# Redesigning a minibinder against a STAS domain protein

The target was a STAS domain-containing protein from Streptosporangiaceae, possibly a single domain of it: MWTPSADAVIYLDGILRVTYTPAPRGGRVLLVGELDATNISAVAPLLAHASAEDTLTIDVGLLEFVDMAGLRMLTGLCRDGAAHLTNVPTGMRRILALLPEAEAADLLPDCAYSPA

The starting design was a 74-residue minibinder: SPRLSREEAELIYDLLEEVIEELIAEGIFDSPENKEKARIKVDEFLDARGVSERVKEIVARNAVEFFDYVIESQ

Folding the sequences together gives this model.
């Protein structure tokens, strides 16, 4: 019963809201606000659990800011096949392109082609 | 803690990208021994641009985290 059967806010603090939406082939997660070192330790296990049965879709289009720690968490989920990102903002994409793992960016299915 | 404005977040990303590109061009990420040199160069970069103390702190912290991420992945 950890994974909700309907839309739910699964995490909330002063700067970040995380919403989970059930879907037939893996849940969808919406991140709103700021993802940084102050909330990653609480959020990471929630996303890991939500991705346990099927690959998670994480919408980052409403993230106003993500720091390097948040970026490392998100790219790690994608590298592990646990998630893929949608609506990646231009600023975040520019930083991702600078990493030595630029060729590993192909592990992020929507990095080059965000859904409209 | 107060949220970043959209303008602050955009500025932080622009500065972070620009300073990381300078560090790459100077070969700073070639060795973990360059971490203090990286920190100094980032501080000089930010001091030259007259940005707020909040923006300076966030950019500097994240540039150092980027350094650590790059070194760890090698």
């Amino acid at each position: 019963m950890w994974t909700p059967s309907a839309d739910a806010v699964i995490y909330l603090d002063g700067i970040l809201r995380v919403t989970y939406t059930p879907a037939p082939r893996g849940g969808r997660v919406l991140l709103v606000g700021e993802l940084d070192a102050t909330n990653i330790s609480a959020v990471a296990p929630l996303l890991a659990h939500a991705s346990a049965e099927d690959t998670l879709t994480i919408d980052v289009g409403l993230l106003e800011f993500v720091d390097m720690a948040g970026l490392r968490m998100l790219t790690g989920l994608c590298r592990d096949g646990a998630a893929h990102l949608t609506n990646v903002p231009t600023g975040m994409r520019r930083i991702l392109a600078l990493l030595p793992e630029a060729e590993a960016a192909d592990l992020l299915p929507d990095c080059a082609y965000s859904p409209a | 803690s107060p949220r970043l404005s959209r303008e602050e977040a955009e500025l932080i990303y622009d500065l972070l990208e620009e300073v990381i590109e300078e560090l790459i061009a100077e070969g700073i990420f070639d060795s973990p021994e360059n971490k203090e040199k990286a920190r100094i160069k980032v501080d000089e970069f930010l001091d030259a641009r007259g940005v707020s103390e909040r923006v300076k702190e966030i950019v500097a912290r994240n540039a150092v985290e980027f350094f650590d991420y790059v070194i760890e992945s090698q």

The site combined target loops and helices. The binder's N-terminal loop lay against target I15, E34 and F65, and its helix 1 ran from F65 across R94, I95 and L98. Its helix 3 covered target D67, M68, R72, T75, L99 and P100, so the surface was largely hydrophobic, with charged residues interspersed.

All structures and effects on binding described here were predicted by computation, and none was measured. Each mutant carried one replacement in the binder and was compared with the template, meaning the best design up to that point.

## 1. E17D

The E17D mutant, altered in helix 1, ranked worse than the starting design. The glutamate had formed a salt bridge with target R94 while lying against both R94 and L98. Aspartate, one methylene shorter, kept the bridge but no longer reached L98, suggesting that the length of this side chain mattered along with its charge.

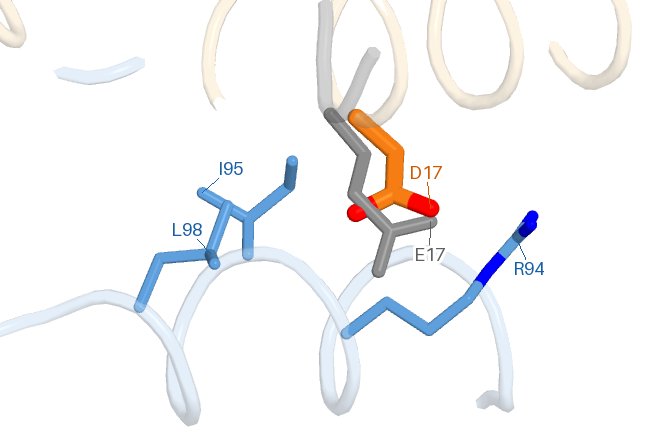
E17D near target R94, I95 and L98, with the old side chain in gray, the new one in orange and target residues in blue. Throughout, dashed lines are the polar contacts of just the one model drawn; the discussion ignores those that don't recur across predictions.

## 2. I20A

Replacing I20 with alanine in helix 1 left predicted affinity about the same. The isoleucine had rested on target L98, which alanine only grazed. Binder E17, E21 and F66 also met that leucine in the template, which may have made this contact expendable. The starting design remained the template.

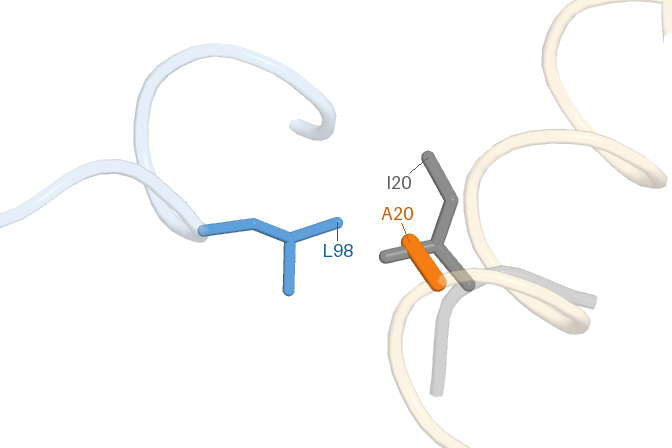
I20A beside target L98.

## 3. R3Q

With R3Q, in the N-terminal loop, the ranking hardly moved. Arginine had lain against target I15, whereas glutamine settled against E34. This loop position seemed able to trade one contact for another and to do without its positive charge. The replacement was not kept.

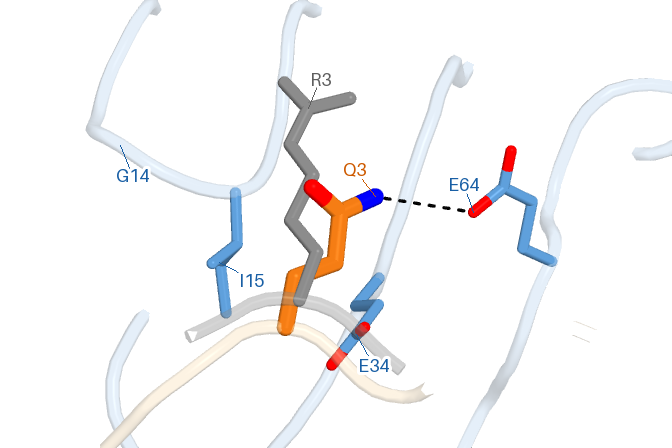
R3Q with target G14, I15, E34 and E64.

## 4. Y69M

Y69M, in helix 3, gave a comparable predicted binder. The tyrosine had packed against target M68, R72 and L99 and hydrogen-bonded to T75. Methionine gave up the hydrogen bond but preserved the packing, so a long, flexible hydrophobic chain could apparently stand in for the ring and its hydroxyl. Tyrosine stayed in the template.

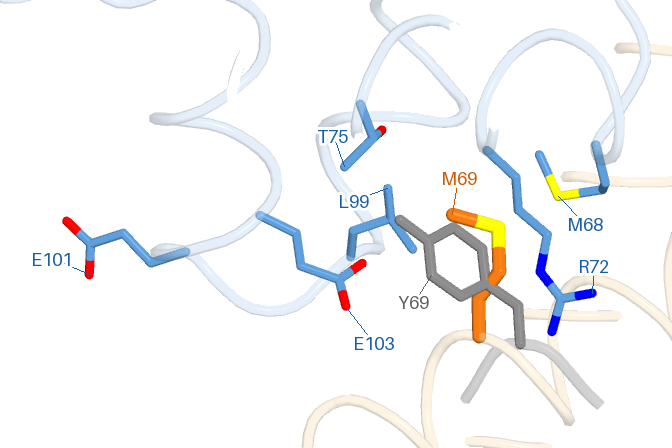
Y69M among target M68, R72, T75, L99, E101 and E103.

## 5. I12K

Predicted affinity fell with I12K in helix 1. Lysine still touched target F65, as the isoleucine had, but binder A9 lost its contact with the same ring. A flexible, charged side chain was probably a less snug partner for the phenylalanine than a compact hydrocarbon.

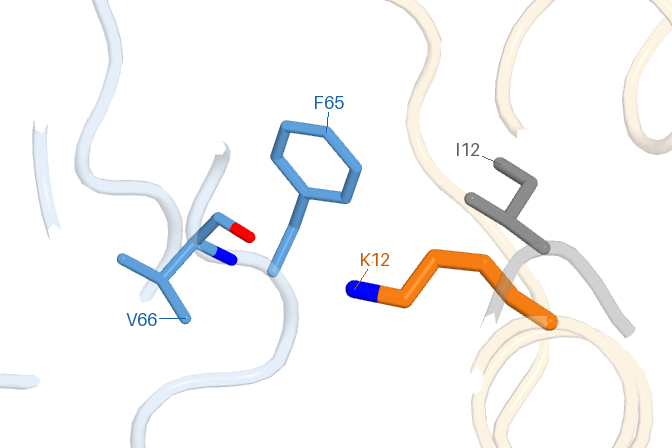
I12K next to target F65 and V66.

## 6. L16P

The L16P mutant ranked far worse. Leucine had packed against target I95 from the middle of helix 1, but the mutant could not be placed reliably on the target, so its contacts could not be read. Proline lacks the amide hydrogen needed for helical hydrogen bonding, and it probably disturbed a helix that carried much of the interface.

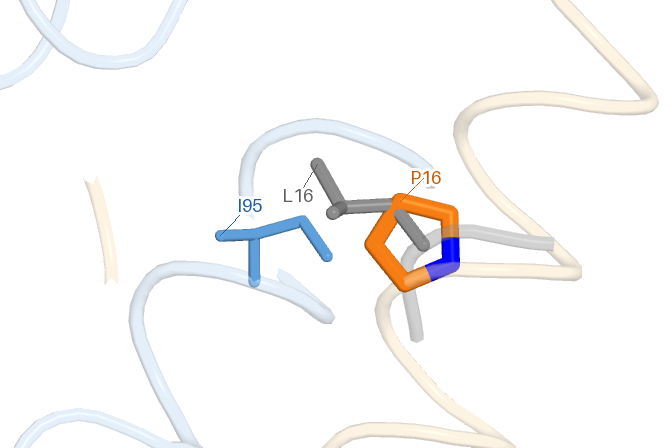
L16P near target I95, with the mutant superimposed on the earlier design's pose.

## 7. E72D

E72D, near the end of helix 3, raised predicted affinity. The binder's glutamate had formed a salt bridge with target R72, and aspartate kept that bridge while also packing against the arginine. Next door, binder S73 came into contact with target E103. The shorter acid may have let the end of the helix sit closer to the target. This mutant became the template.

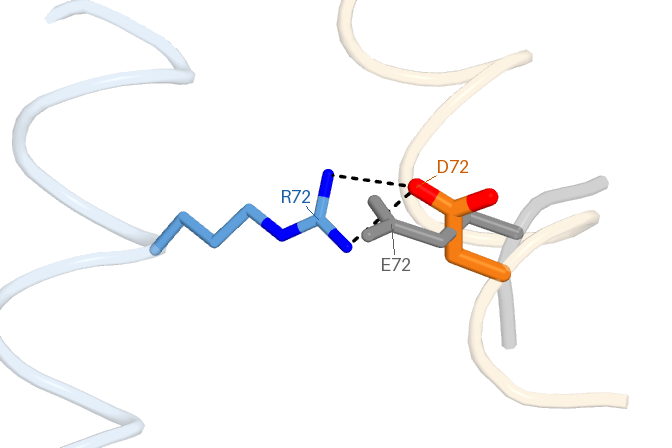
Binder replacement E72D opposite target R72.

## 8. N62S

N62S in helix 3 made a poorer predicted binder than the E72D template. Asparagine had fitted against target D67 and M68 and hydrogen-bonded to the M68 backbone. Serine lost that bond and scarcely reached either residue, while binder E65 ended up near the like charge of target D67. The amide had probably helped hold the helix in position, a job for which serine was too short.

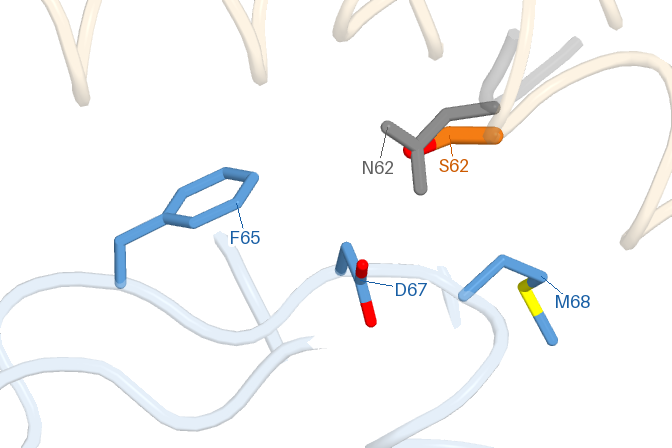
N62S with target F65, D67 and M68.

## 9. A9F

Predicted affinity dropped sharply with A9F in helix 1. Alanine had touched only target F65, whereas phenylalanine also reached E34 and E64. However, binder L4 lost both its packing and its backbone hydrogen bond to target E34. The ring seemed to have crowded the N-terminal loop away, giving up a well-placed anchor for contacts with acidic residues that suited it poorly.

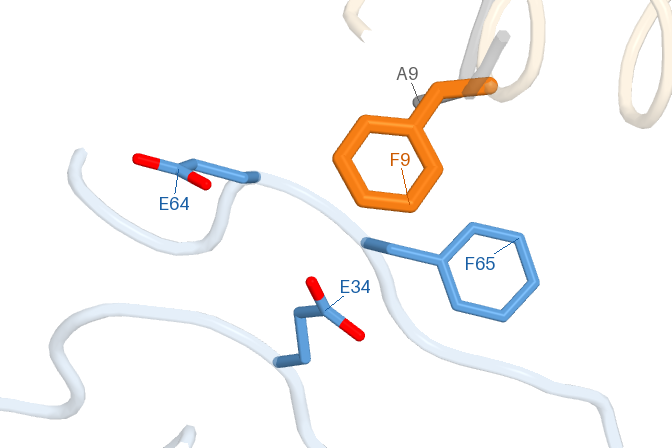
A9F alongside target E34, E64 and F65.

## 10. E17D

E17D, this time on the template carrying E72D, ranked worse. Aspartate held the salt bridge to target R94 but lost the glutamate's packing on both R94 and L98. Binder L16 also parted from target I95, and binder S73 from target E103. A new salt bridge between binder R61 and target D67 evidently did not compensate. In both backgrounds, then, charge pairing alone appeared insufficient at position 17.

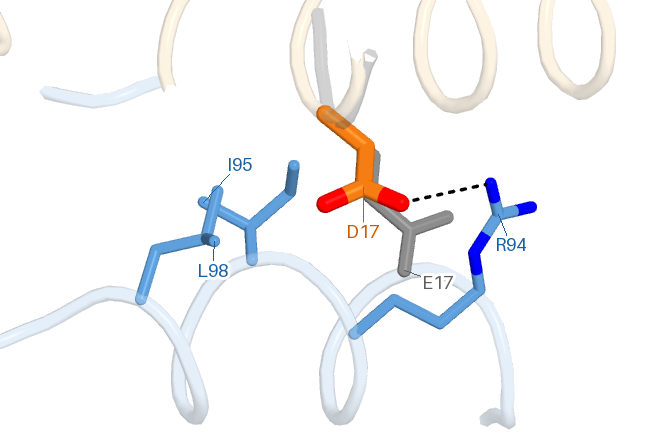
E17D with target R94, I95 and L98.

## 11. I58S

The I58S mutant, changed in helix 3, ranked level with the template and was not adopted. Isoleucine had leaned on target F65, and serine all but let go of it. That contact was presumably peripheral, with the ring already covered by the binder's N-terminal loop and helix 1.

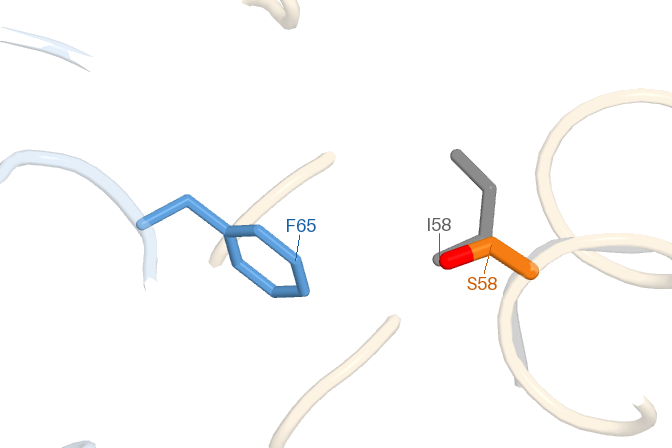
I58S near target F65.

## 12. E65D

E65D in helix 3 produced a better predicted binder. Glutamate and aspartate both packed against target M68, so the contacts did not explain the gain. The shorter chain might have kept its charge farther from target D67, but that was conjecture. The template now carried both E72D and E65D.

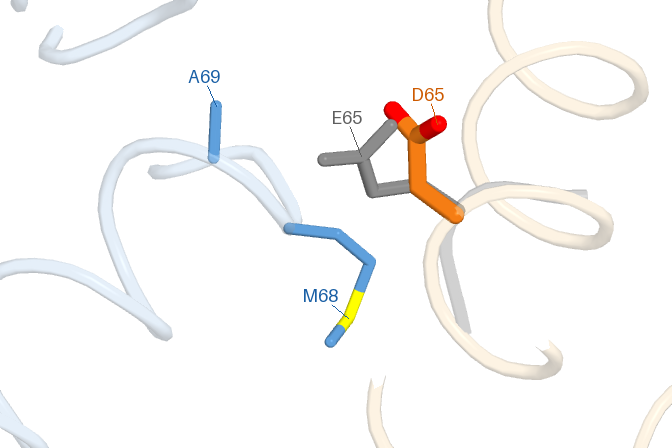
Binder replacement E65D beside target M68 and A69.

## 13. E21M

Predicted affinity was essentially unchanged by E21M in helix 1. Glutamate had lain against target L98, but methionine only brushed it. Although more hydrophobic, the new side chain apparently found little to bury here, and the template kept E21.

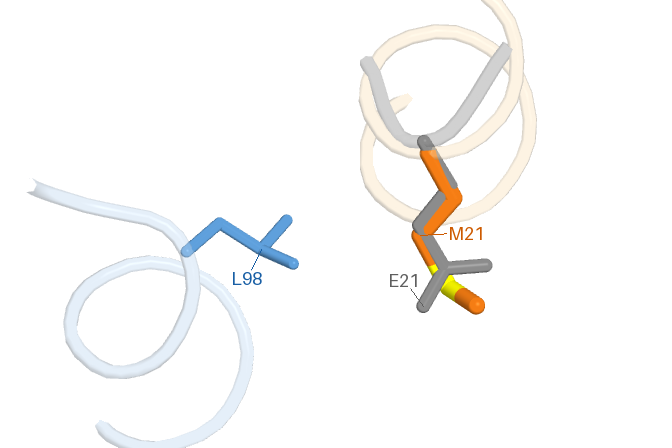
E21M next to target L98.

## 14. Y69I

Y69I in helix 3 ranked far worse. Isoleucine retained the contacts with target M68, R72 and L99 and added E103, but it had no hydrogen bond to T75. Elsewhere, binder L16 and F66 both came off target I95, binder D72 stopped packing on target R72, and binder S73 gained a contact with target P100.

Methionine had lacked the same hydrogen bond at no evident cost, so shape was the likelier cause. A short, β-branched side chain may have shifted how the binder sat, loosening the hydrophobic center of the interface.

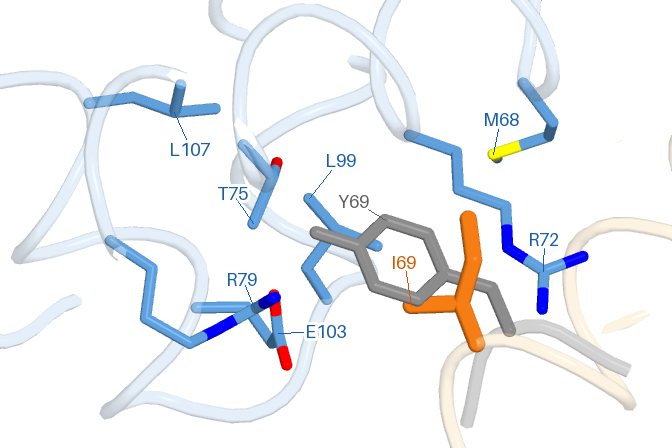
Y69I among target M68, R72, T75, R79, L99, E103 and L107.

## 15. Y69S

The Y69S mutant was a much poorer predicted binder. Of the tyrosine's target partners, serine kept only R72, losing M68, L99 and the hydrogen bond to T75. Other contacts went too, with binder E21 leaving target L98, binder F66 leaving target I95 and binder D72 no longer packing on target R72. A small polar residue probably left this hydrophobic patch unfilled and its neighbors less well supported.

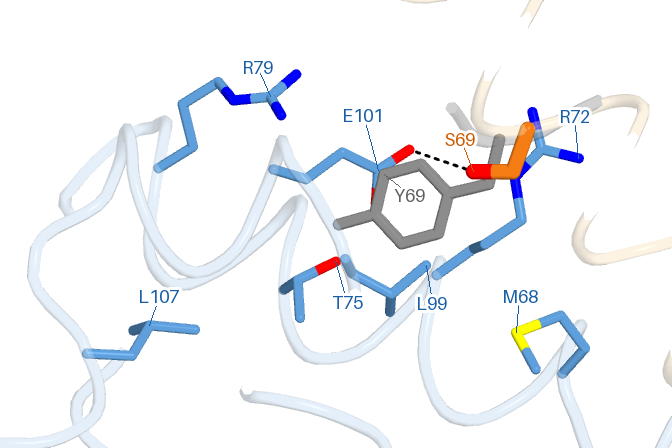
Y69S with target M68, R72, T75, R79, L99, E101 and L107.

## 16. S73A

S73A, at the end of helix 3, made no real difference to the ranking. Alanine touched target E103 just as serine had, suggesting that the hydroxyl contributed little. The template was left as it was.

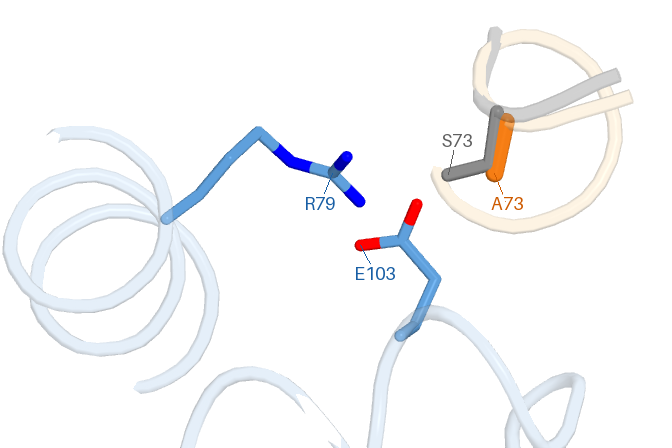
S73A near target R79 and E103.

## 17. Y69E

With Y69E in helix 3, predicted affinity fell. Glutamate stayed against target M68 and formed a salt bridge with R72, but it lost L99 and T75 and brought its charge close to target E103. Binder D72 meanwhile lost both its bridge and its packing with target R72. The new acid seemed merely to have taken over an existing partner, at the price of hydrophobic contact and some repulsion, and it was not kept.

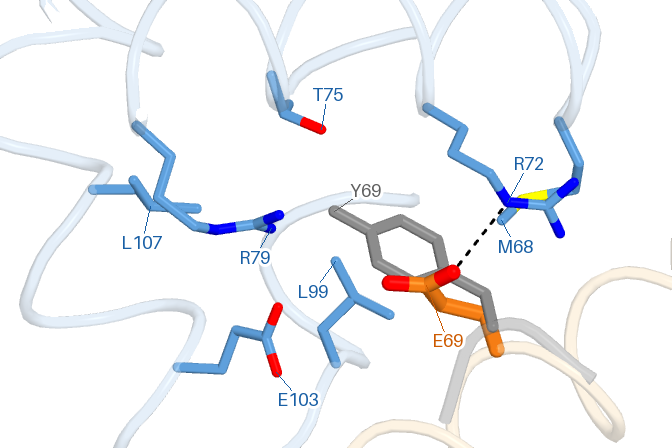
Y69E among target M68, R72, T75, R79, L99, E103 and L107.

## The final design

The best design overall carried E65D and E72D and ranked far better than the start, with a confidently predicted interface.

Its sequence was: SPRLSREEAELIYDLLEEVIEELIAEGIFDSPENKEKARIKVDEFLDARGVSERVKEIVARNAVDFFDYVIDSQ

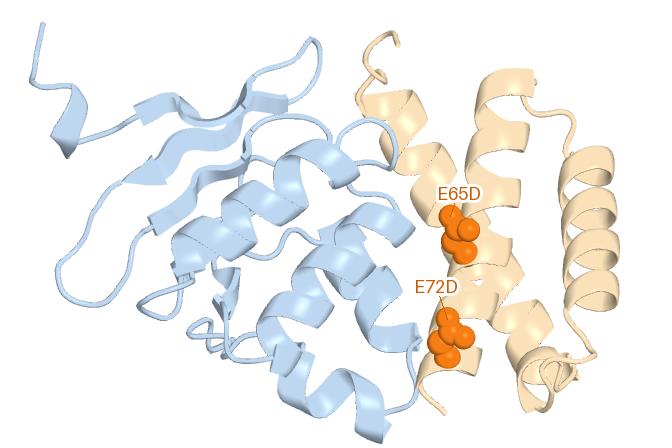
The final complex, with the target in pale blue, the binder in pale orange and the side chains that differ from the start as orange spheres.

## What this target wants from a binder

Around target F65, the predictions favored a small residue at binder position 9 and a hydrophobic one at 12, with room for the backbone of binder L4 to bond to target E34. Along helix 1, they favored leucine over proline at 16, against target I95, and glutamate at 17, long enough to pair with target R94 and also reach L98. Binder Y13, D14 and F66 contributed to the modelled interface but were never varied.

On helix 3, the predictions favored asparagine at 62 for its bond to the target M68 backbone, and aspartate over glutamate at 65 and 72, the latter paired with target R72. Position 69 did best with tyrosine or methionine, both long and hydrophobic enough to span target M68, R72 and L99. Positions 3, 20, 21, 58 and 73 each tolerated the one replacement tried.

The predictions argued against bulk at 9, lysine at 12, proline at 16, shorter side chains at 17 and 62, and a β-branched, small or acidic residue at 69. A new contact or salt bridge did not pay when it came at the expense of those already holding the binder in place.